This target is a TerD family protein from an Oscillospiraceae bacterium, and the sequence shown may be one domain of it.

Target sequence: MIEALRGQRESISGLCGGADCVLELYHKAPMELDAACFGLDSAGRLSDEQYFVFYNQKQSPEQAVCLSAGAAAGSERFTLSLSKLPSKISKLSFAVSIDGTRTMRELEKGYVRLLSGQTETLRFSYSGAEFSGERAIVICEIYRKGDDWRFCAVGRGFNGGLKALIESYGGSVASPTPAQPAAAPVPARAA

The site combines several surfaces. A helix supplies L162, K163 and I166, and a strand supplies S172, V173 and A174. Loops add the aromatic residues F52, F54 and Y55 alongside polar N56 and Q57. Acidic residues, among them D34, E49 and D99, give much of the site a negative character. The binder is a 65-residue minibinder built from strands and helices.

Starting binder: MASLEEVLRLAEEYDEVVLIPSGRIILALFYRRGRRPQEPRRVRNEGYEEILRRVREALAARARR

Modelled complex:
């Protein structure tokens, strides 16, 4: 069992004996966290929305990535069959996000672990002490290298939460267009 | 598959819309402050920049109300 450090990279076949494994997230926090997996192309973009696996789309089309609840409160599970992924998917990015007013600073405890069958082979742990105002974390990535898949412990926070993360993968956040200044001055102190 | 008109009507009820272009499809996520995005919509990507502009206009119309 490997206790991974941020930035550490490991072979999935070395950890799991093949391309099948379970990626399990656990978080203890005063708020709910939502897990997501983003299947990205070689340019790091979410080019096929069917590979955005989250609470409202719990499986990729071929079921290479399947999201379910974990056994304990605060846990979520991705069942992975990496050999089933189409060649256009070069990377899986695994993240959690908060949609309320709390931030990742308030995370008491969190980890991701890889399971081969029932055996925990790797764990990457973090806590709120490593964050401040972030509302999302990219926890880890699983990416192609040659004919292999590799795990990378990431632990990078995003102040803009899930929306900022989606923007980094090629999405857009649409907000109200500001009023034109020449048409009507907006009172500066009113929210 | 939702129509663009349905997406624009929904945008008038929310604070922000996240658009994810995905080949021939755009996935739309509708945000209200303090809540996870609800029931997404999928719309055909017949012009991403124009759709984004129109969504921004719908959000701005709501904000002025």
């Amino acid at each position: 069992m490997i206790e991974a450090l941020r930035g550490q990279r490991e072979s999935i076949s070395g950890l799991c004996g093949g391309a099948d494994c379970v990626l399990e997230l656990y978080h203890k926090a005063p708020m709910e966290l939502d897990a997501a997996c983003f299947g990205l192309d070689s340019a790091g973009r979410l080019s096929d929305e069917q590979y955005f696996v989250f609470y409202n789309q719990k499986q990729s089309p071929e079921q290479a990535v399947c999201l379910s609840a974990g056994a304990a409160a605060g846990s979520e599970r991705f069942t992975l069959s990496l050999s089933k992924l189409p060649s256009k998917i070069s990377k899986l990015s695994f993240a959690v996000s908060i949609d309320g007013t709390r931030t990742m600073r308030e995370l008491e405890k969190g980890y991701v672990r890889l399971l081969s069958g029932q055996t925990e082979t790797l764990r990457f742990s973090y806590s709120g002490a490593e964050f401040s105002g972030e509302r999302a974390i990219v926890i880890c990535e699983i990416y192609r290298k040659g004919d292999d898949w590799r795990f990378c412990a990431v632990g990078r926070g995003f102040n803009g939460g899930l929306k900022a993360l989606i923007e980094s993968y090629g999405g857009s956040v649409a907000s109200p267009t500001p009023a034109q200044p020449a048409a009507a001055p907006v009172p500066a102190r009113a929210a | 598959m939702a129509s663009l008109e349905e997406v624009l009507r929904l945008a008038e009820e929310y604070d922000e819309v996240v658009l994810i272009p995905s080949g021939r499809i755009i996935l739309a996520l509708f945000y209200r402050r303090g809540r996870r995005p609800q029931e997404p919509r999928r719309v055909r990507n017949e012009g991403y920049e124009e759709i984004l502009r129109r969504v921004r206009e719908a959000l701005a119309a709501r904000a002025r109300r």

Every structure and every change in binding described here is computed by a model; none has been measured. Each design below is compared with the best design so far, which at first is the starting binder.

Problem: If you tried P37->M in a loop of the binder, what outcome for binding would you anticipate?

Solution: A decline, by prediction, so P37 stays. In the best design so far, P37 packs against the target's Y55, and its backbone hydrogen-bonds to the same residue. The model finds no placement of the M37 variant that it trusts, so the new contacts cannot be read. One possible reason is that flexible methionine holds the loop less firmly than rigid proline.

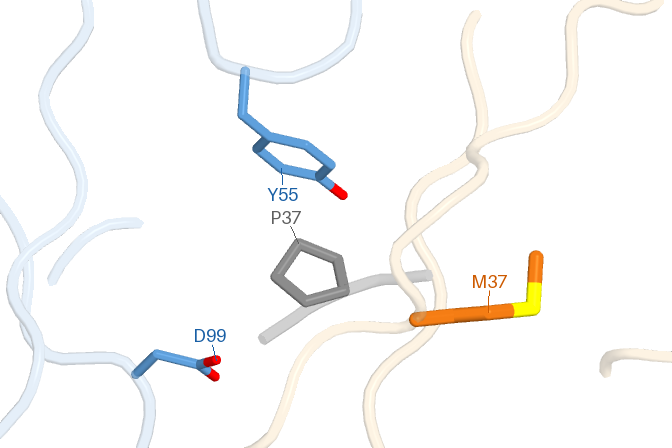
Close-up of P37->M, with the old side chain in gray, the new one in orange and target residues Y55 and D99 in blue. Here and below, any dashes link polar atoms that lie close in one sampled model; the description keeps to bonds found in a majority of the models.

Problem: What verdict would you give P40->I, on the binder's third strand, for binding the target?

Solution: Favourable; predicted binding goes up, and I40 is carried forward. P40 packs only on the target's N56, whereas I40 reaches F54 as well. Nearby, the binder's R35 gains a salt bridge with D99, and the backbone of R36 gains a hydrogen bond to D99. The new pairing of opposite charges between R35 and D99 may be part of the benefit.

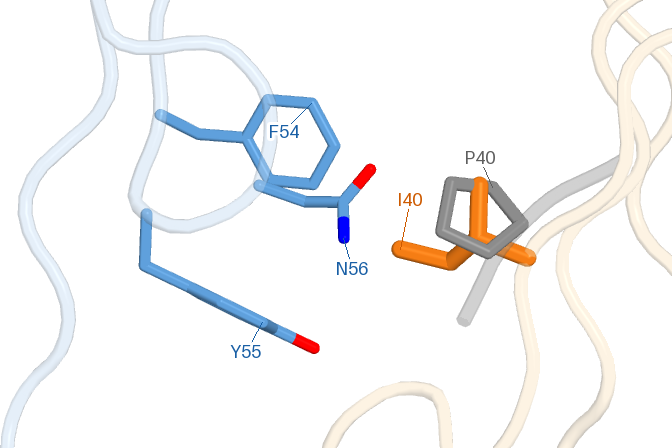
Close-up of P40->I with target residues F54, Y55 and N56.

Problem: If E16->D, L19->A, L27->G and R42->E were made together, all on binder strands, would binding to the target suffer?

Solution: Yes, predicted binding would suffer badly, and none of the four is kept. Beforehand, E16 forms a salt bridge with K163 and a hydrogen bond with S175, L19 pairs backbone to backbone with S172, L27 packs on E49, and R42 forms a salt bridge with E49. The variant has no reliable modelled pose. Placing a negative E42 near the target's negative E49 is a likely problem, but the four substitutions cannot be separated.

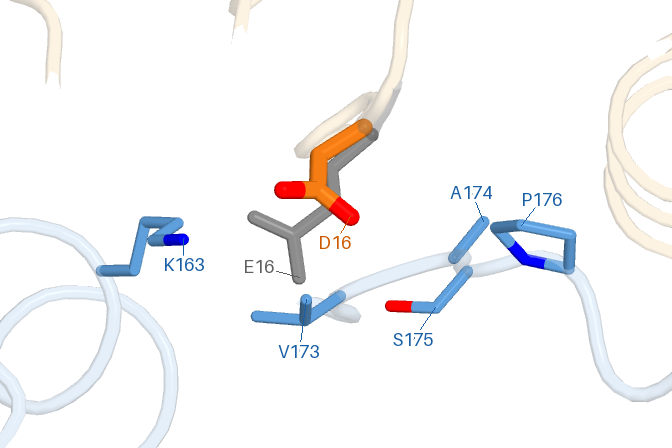
Close-up of E16->D, laid onto the earlier design's pose, with target residues K163, V173, A174, S175 and P176.

Problem: I only have budget for variants that improve binding. Does the combination of D15->A and L19->F on the first strand with V55->P and R56->G on the second helix qualify?

Solution: It doesn't; predicted binding is about flat, and the best design so far stands. F19 keeps the backbone pairing with S172 and adds packing on A174. P55 also packs on A174, while G56 gives up the contact R56 had there. Elsewhere, E16 loses its salt bridge with K163. Gains and losses may roughly cancel, though no single substitution can be credited or blamed.

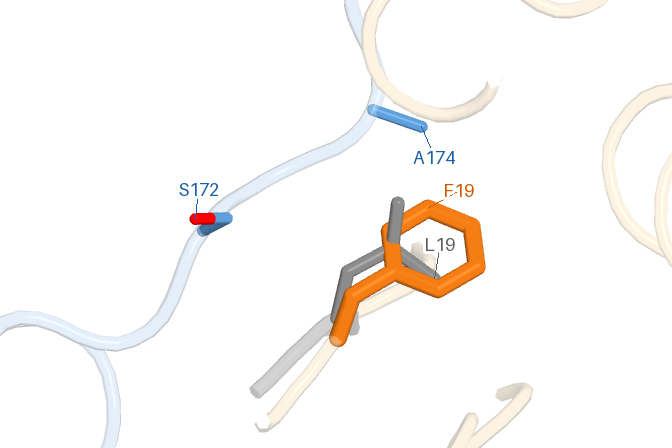
Close-up of L19->F with target residues S172 and A174.

Problem: Label the G23->S variant, in a binder loop, as gain, loss, or neutral with respect to binding.

Solution: Loss, according to the model, so G23 stays. G23 itself only grazes the target's S47, and S23 makes no lasting contact. The visible cost falls on its neighbour: S22 loses its packing on D48 and E49, and its side chain loses a hydrogen bond to the backbone of E49. Glycine allows backbone shapes that serine adopts less easily, so the loop may have shifted.

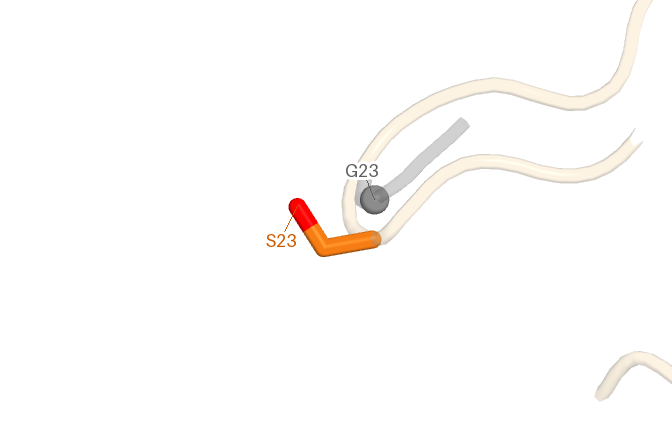
Close-up of G23->S, where no target residue is close enough to be drawn.

Problem: If you tried E16->N on the binder's first strand, what outcome for binding would you anticipate?

Solution: A large decline, by prediction, so E16 is retained. N16 still packs on K163 and still hydrogen-bonds with S175, but the salt bridge with K163 is gone, because asparagine carries no charge. That loss is a reasonable suspect, though not a full explanation: the earlier design with F19 lost the same bridge and stayed level.

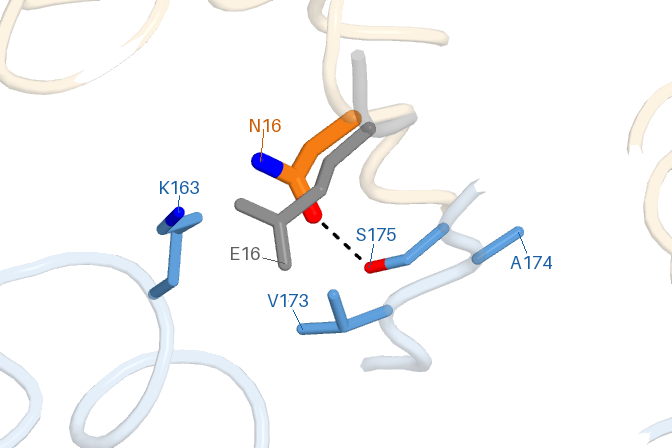
Close-up of E16->N with target residues K163, V173, A174 and S175.

Problem: What verdict would you give Y31->F, on the binder's second strand, for binding the target?

Solution: Favourable; predicted binding goes up, and F31 joins I40 in the best design so far. Y31 packs on K163 alone, while F31 packs on both K163 and L162. Losing the hydroxyl makes the ring less polar, which probably suits the greasy side chain of L162. The binder's R36 also gains a salt bridge with E32.

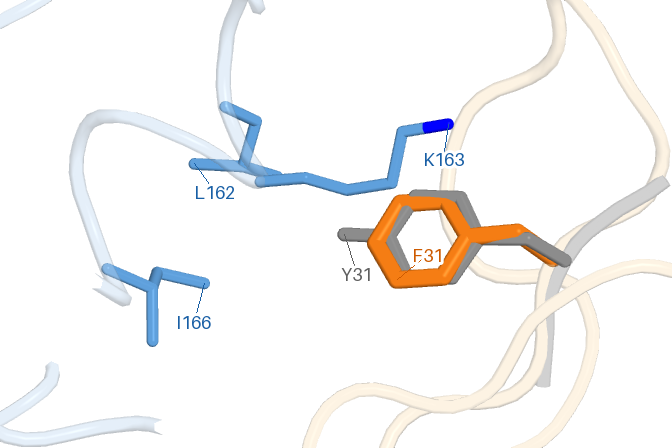
Close-up of Y31->F with target residues L162, K163 and I166.

Problem: If E12->R on the first helix, I25->V and L27->M on the second strand, and E46->R in a loop were made together, would binding to the target suffer?

Solution: No, predicted binding would actually improve, and all four substitutions are carried forward. L27 packs on E49 and F52; M27 keeps both and adds F54. The new arginines touch nothing steadily, V25 loses a marginal brush with E49, and R36 gives up its salt bridge with E32. Methionine's long, flexible side chain may fit well among the aromatic rings, but the gain belongs to the set and cannot be assigned to M27.

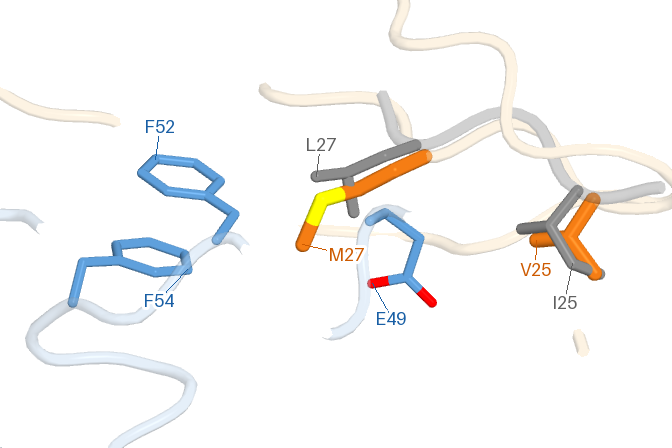
Close-up of L27->M and I25->V with target residues E49, F52 and F54.

Problem: I only have budget for variants that improve binding. Does the combination of L29->I on the second strand, R36->E in a loop, I40->Q on the third strand and R56->M on the second helix qualify?

Solution: It doesn't; predicted binding goes far down, and the best design so far is unchanged. R36 had a salt bridge with D34; E36 instead sits close to D34 with the same negative charge, despite new hydrogen bonds to S97 and the backbone of D99. I29 and Q40 both lose packing on F54, while M56 still packs on A174. Repulsion at position 36 is a plausible contributor, not a proven one.

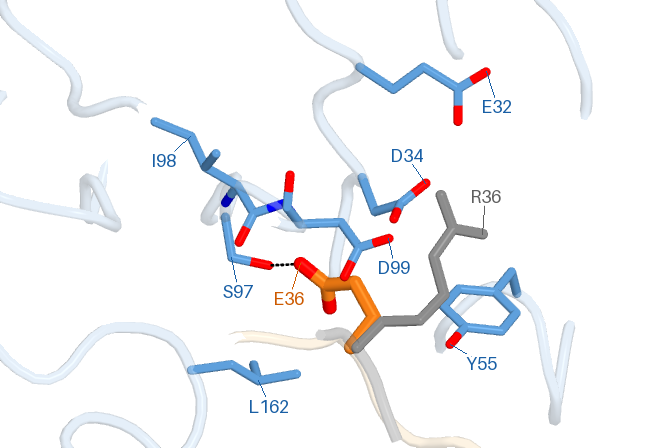
Close-up of R36->E with target residues E32, D34, Y55, S97, I98, D99 and L162.

Problem: Label the R42->L variant, on the binder's third strand, as gain, loss, or neutral with respect to binding.

Solution: Loss, according to the model, so R42 stays. R42 packs on E49, forms a salt bridge with it and hydrogen-bonds with Q57. L42 has no steady contact with the target. Leucine has neither the charge to pair with E49 nor a polar group for Q57, which probably explains much of the decline, even though the binder's E39 picks up contacts with F54 and N56.

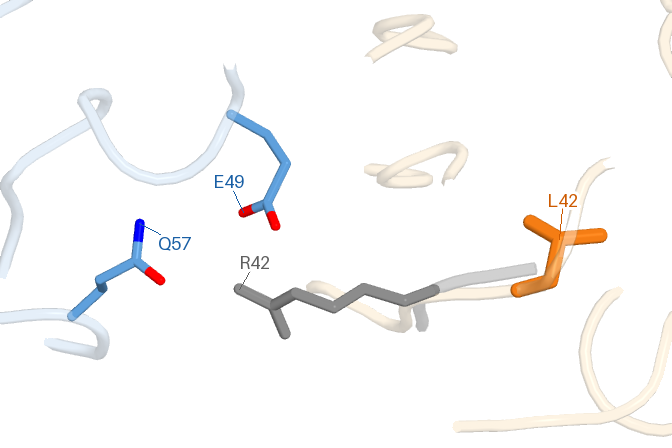
Close-up of R42->L with target residues E49 and Q57.

Problem: If you tried R12->E, F31->W, I40->P and Y48->F together, spread over both helices and two strands of the binder, what outcome for binding would you anticipate?

Solution: Essentially no change is predicted, so none is adopted. W31 keeps the packing on L162 and K163 and adds a hydrogen bond with D99. F48 still packs on S172 but loses the hydrogen bonds Y48 made there, since it lacks the hydroxyl. P40 holds its contacts with F54 and N56, and position 12 touches nothing steadily either way. The polar gain at 31 may offset the polar loss at 48, but the mixture hides individual effects.

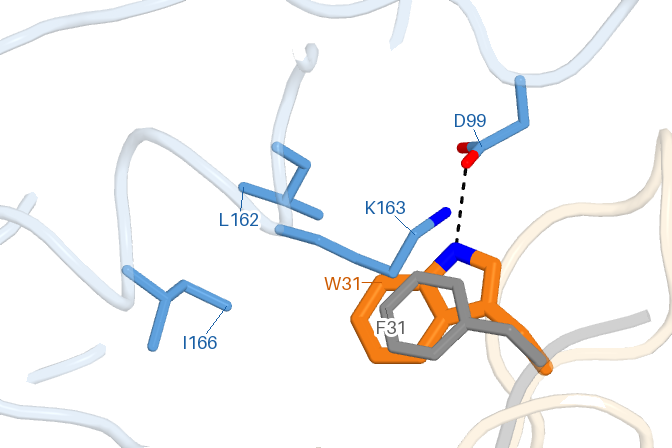
Close-up of F31->W with target residues D99, L162, K163 and I166.

Problem: What verdict would you give I40->A, on the binder's third strand, for binding the target?

Solution: Neutral; predicted binding is about flat, and I40 remains. The small A40 merely grazes N56 and no longer packs on F54, and M27 loses its packing on F52 and F54 too. Those losses would suggest a decline, so the contacts do not explain the result.

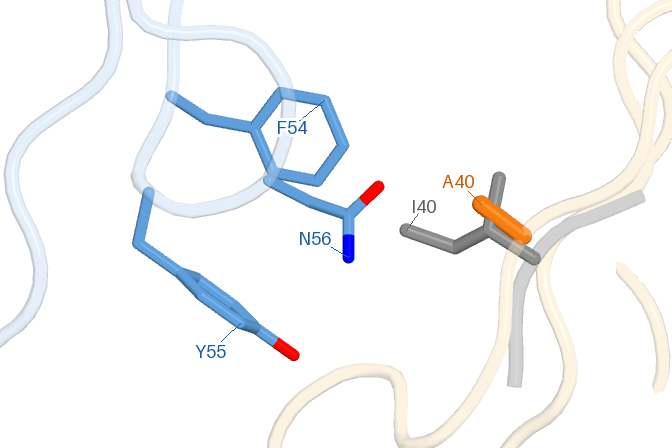
Close-up of I40->A with target residues F54, Y55 and N56.

Problem: If L19->Y on the first strand, R36->N in a loop, I40->Q on the third strand and R56->L on the second helix were made together, would binding to the target suffer?

Solution: Yes, predicted binding would suffer badly, and the best design so far stands. No trustworthy pose emerges, so only the starting contacts are clear: L19 pairs with S172 through the backbone, R36 forms a salt bridge with D34, I40 packs on F54 and N56, and R56 packs on A174. Uncharged N36 could not replace that salt bridge, which may matter, but the four effects are entangled.

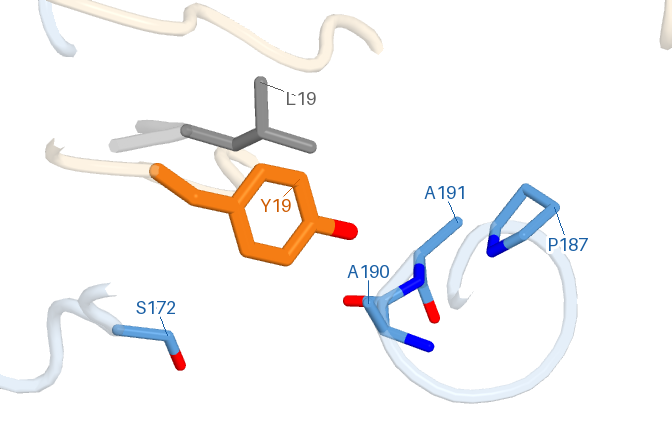
Close-up of L19->Y with target residues S172, P187, A190 and A191.

Problem: I only have budget for variants that improve binding. Does I40->L, on the binder's third strand, qualify?

Solution: It doesn't; predicted binding goes down, and I40 stays. L40 keeps F54 but loses N56. M27 again loses F52 and F54, as it did with A40, yet that design held level. What differs here is that R35 also loses its salt bridge with D99, so the lost charge pairing is the likelier culprit.

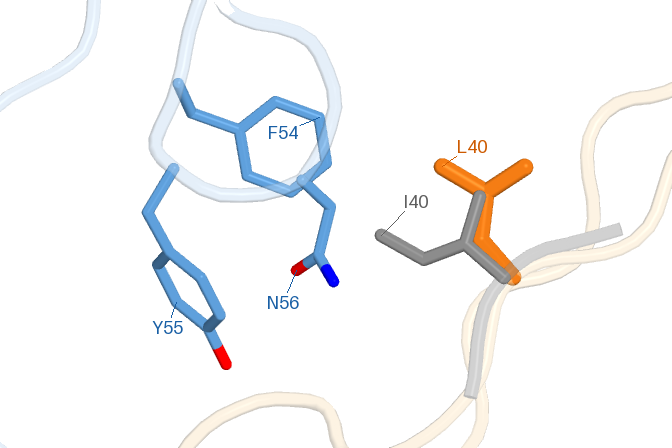
Close-up of I40->L with target residues F54, Y55 and N56.

Problem: Label the F31->Q variant, on the binder's second strand, as gain, loss, or neutral with respect to binding.

Solution: Loss, according to the model, so F31 stays. F31 packs on L162 and K163, while Q31 only grazes K163. V18 also loses its packing on K163 and V173. A polar amide is probably a poor partner for greasy L162.

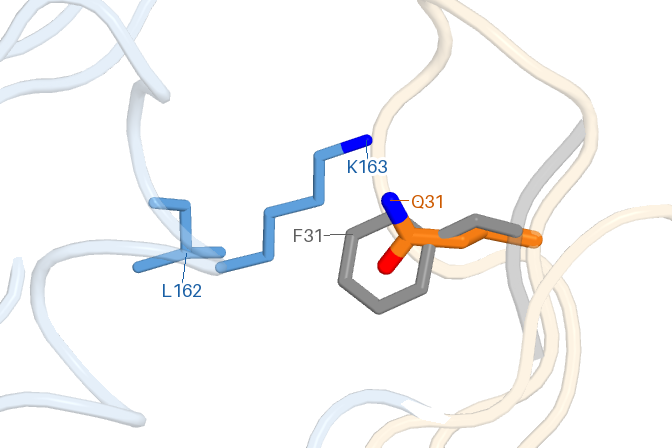
Close-up of F31->Q with target residues L162 and K163.

The overall best is therefore the design carrying E12->R, I25->V, L27->M, Y31->F, P40->I and E46->R. Its predicted binding is far better than that of the starting binder.

Final binder: MASLEEVLRLAREYDEVVLIPSGRVIMALFFRRGRRPQEIRRVRNRGYEEILRRVREALAARARR

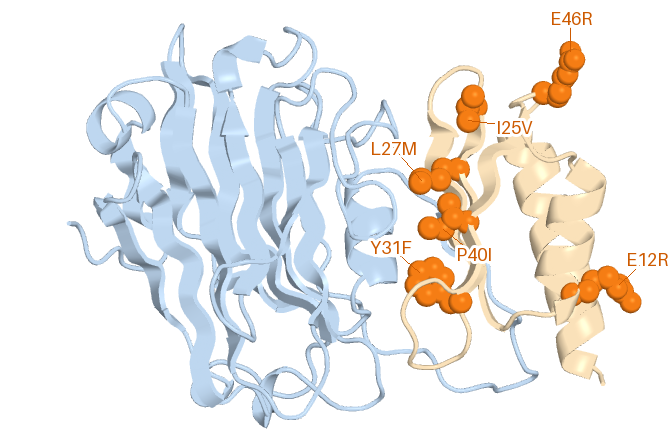
The whole final complex, with the target in pale blue, the binder in pale orange and the side chains that differ from the start as orange spheres.

What does this target want from a binder? The predictions favor charges that complement its own. Position 16 should keep a glutamate facing K163, since neutral asparagine is costly there. Position 42 should keep an arginine for E49 and Q57; leucine alone lowers predicted binding. Arginine at 36 faces D34, and both designs that replaced it fell sharply, though always alongside other changes.

The greasy patches want matching side chains. Position 31 favors phenylalanine against L162 and K163; glutamine is worse, and tryptophan was level only within a mixed set. Methionine at 27 suits F52 and F54, but its own share of the gain is unknown. At 40, isoleucine beats the original proline, alanine does equally well and leucine does worse, so shape and neighbouring contacts seem to matter more than bulk.

Keep P37 and G23 in their loops, where the single replacements tried were unfavourable. Above all, avoid placing negative charge beside D34 or E49, a caution that rests on chemistry and on combined designs rather than on isolated tests.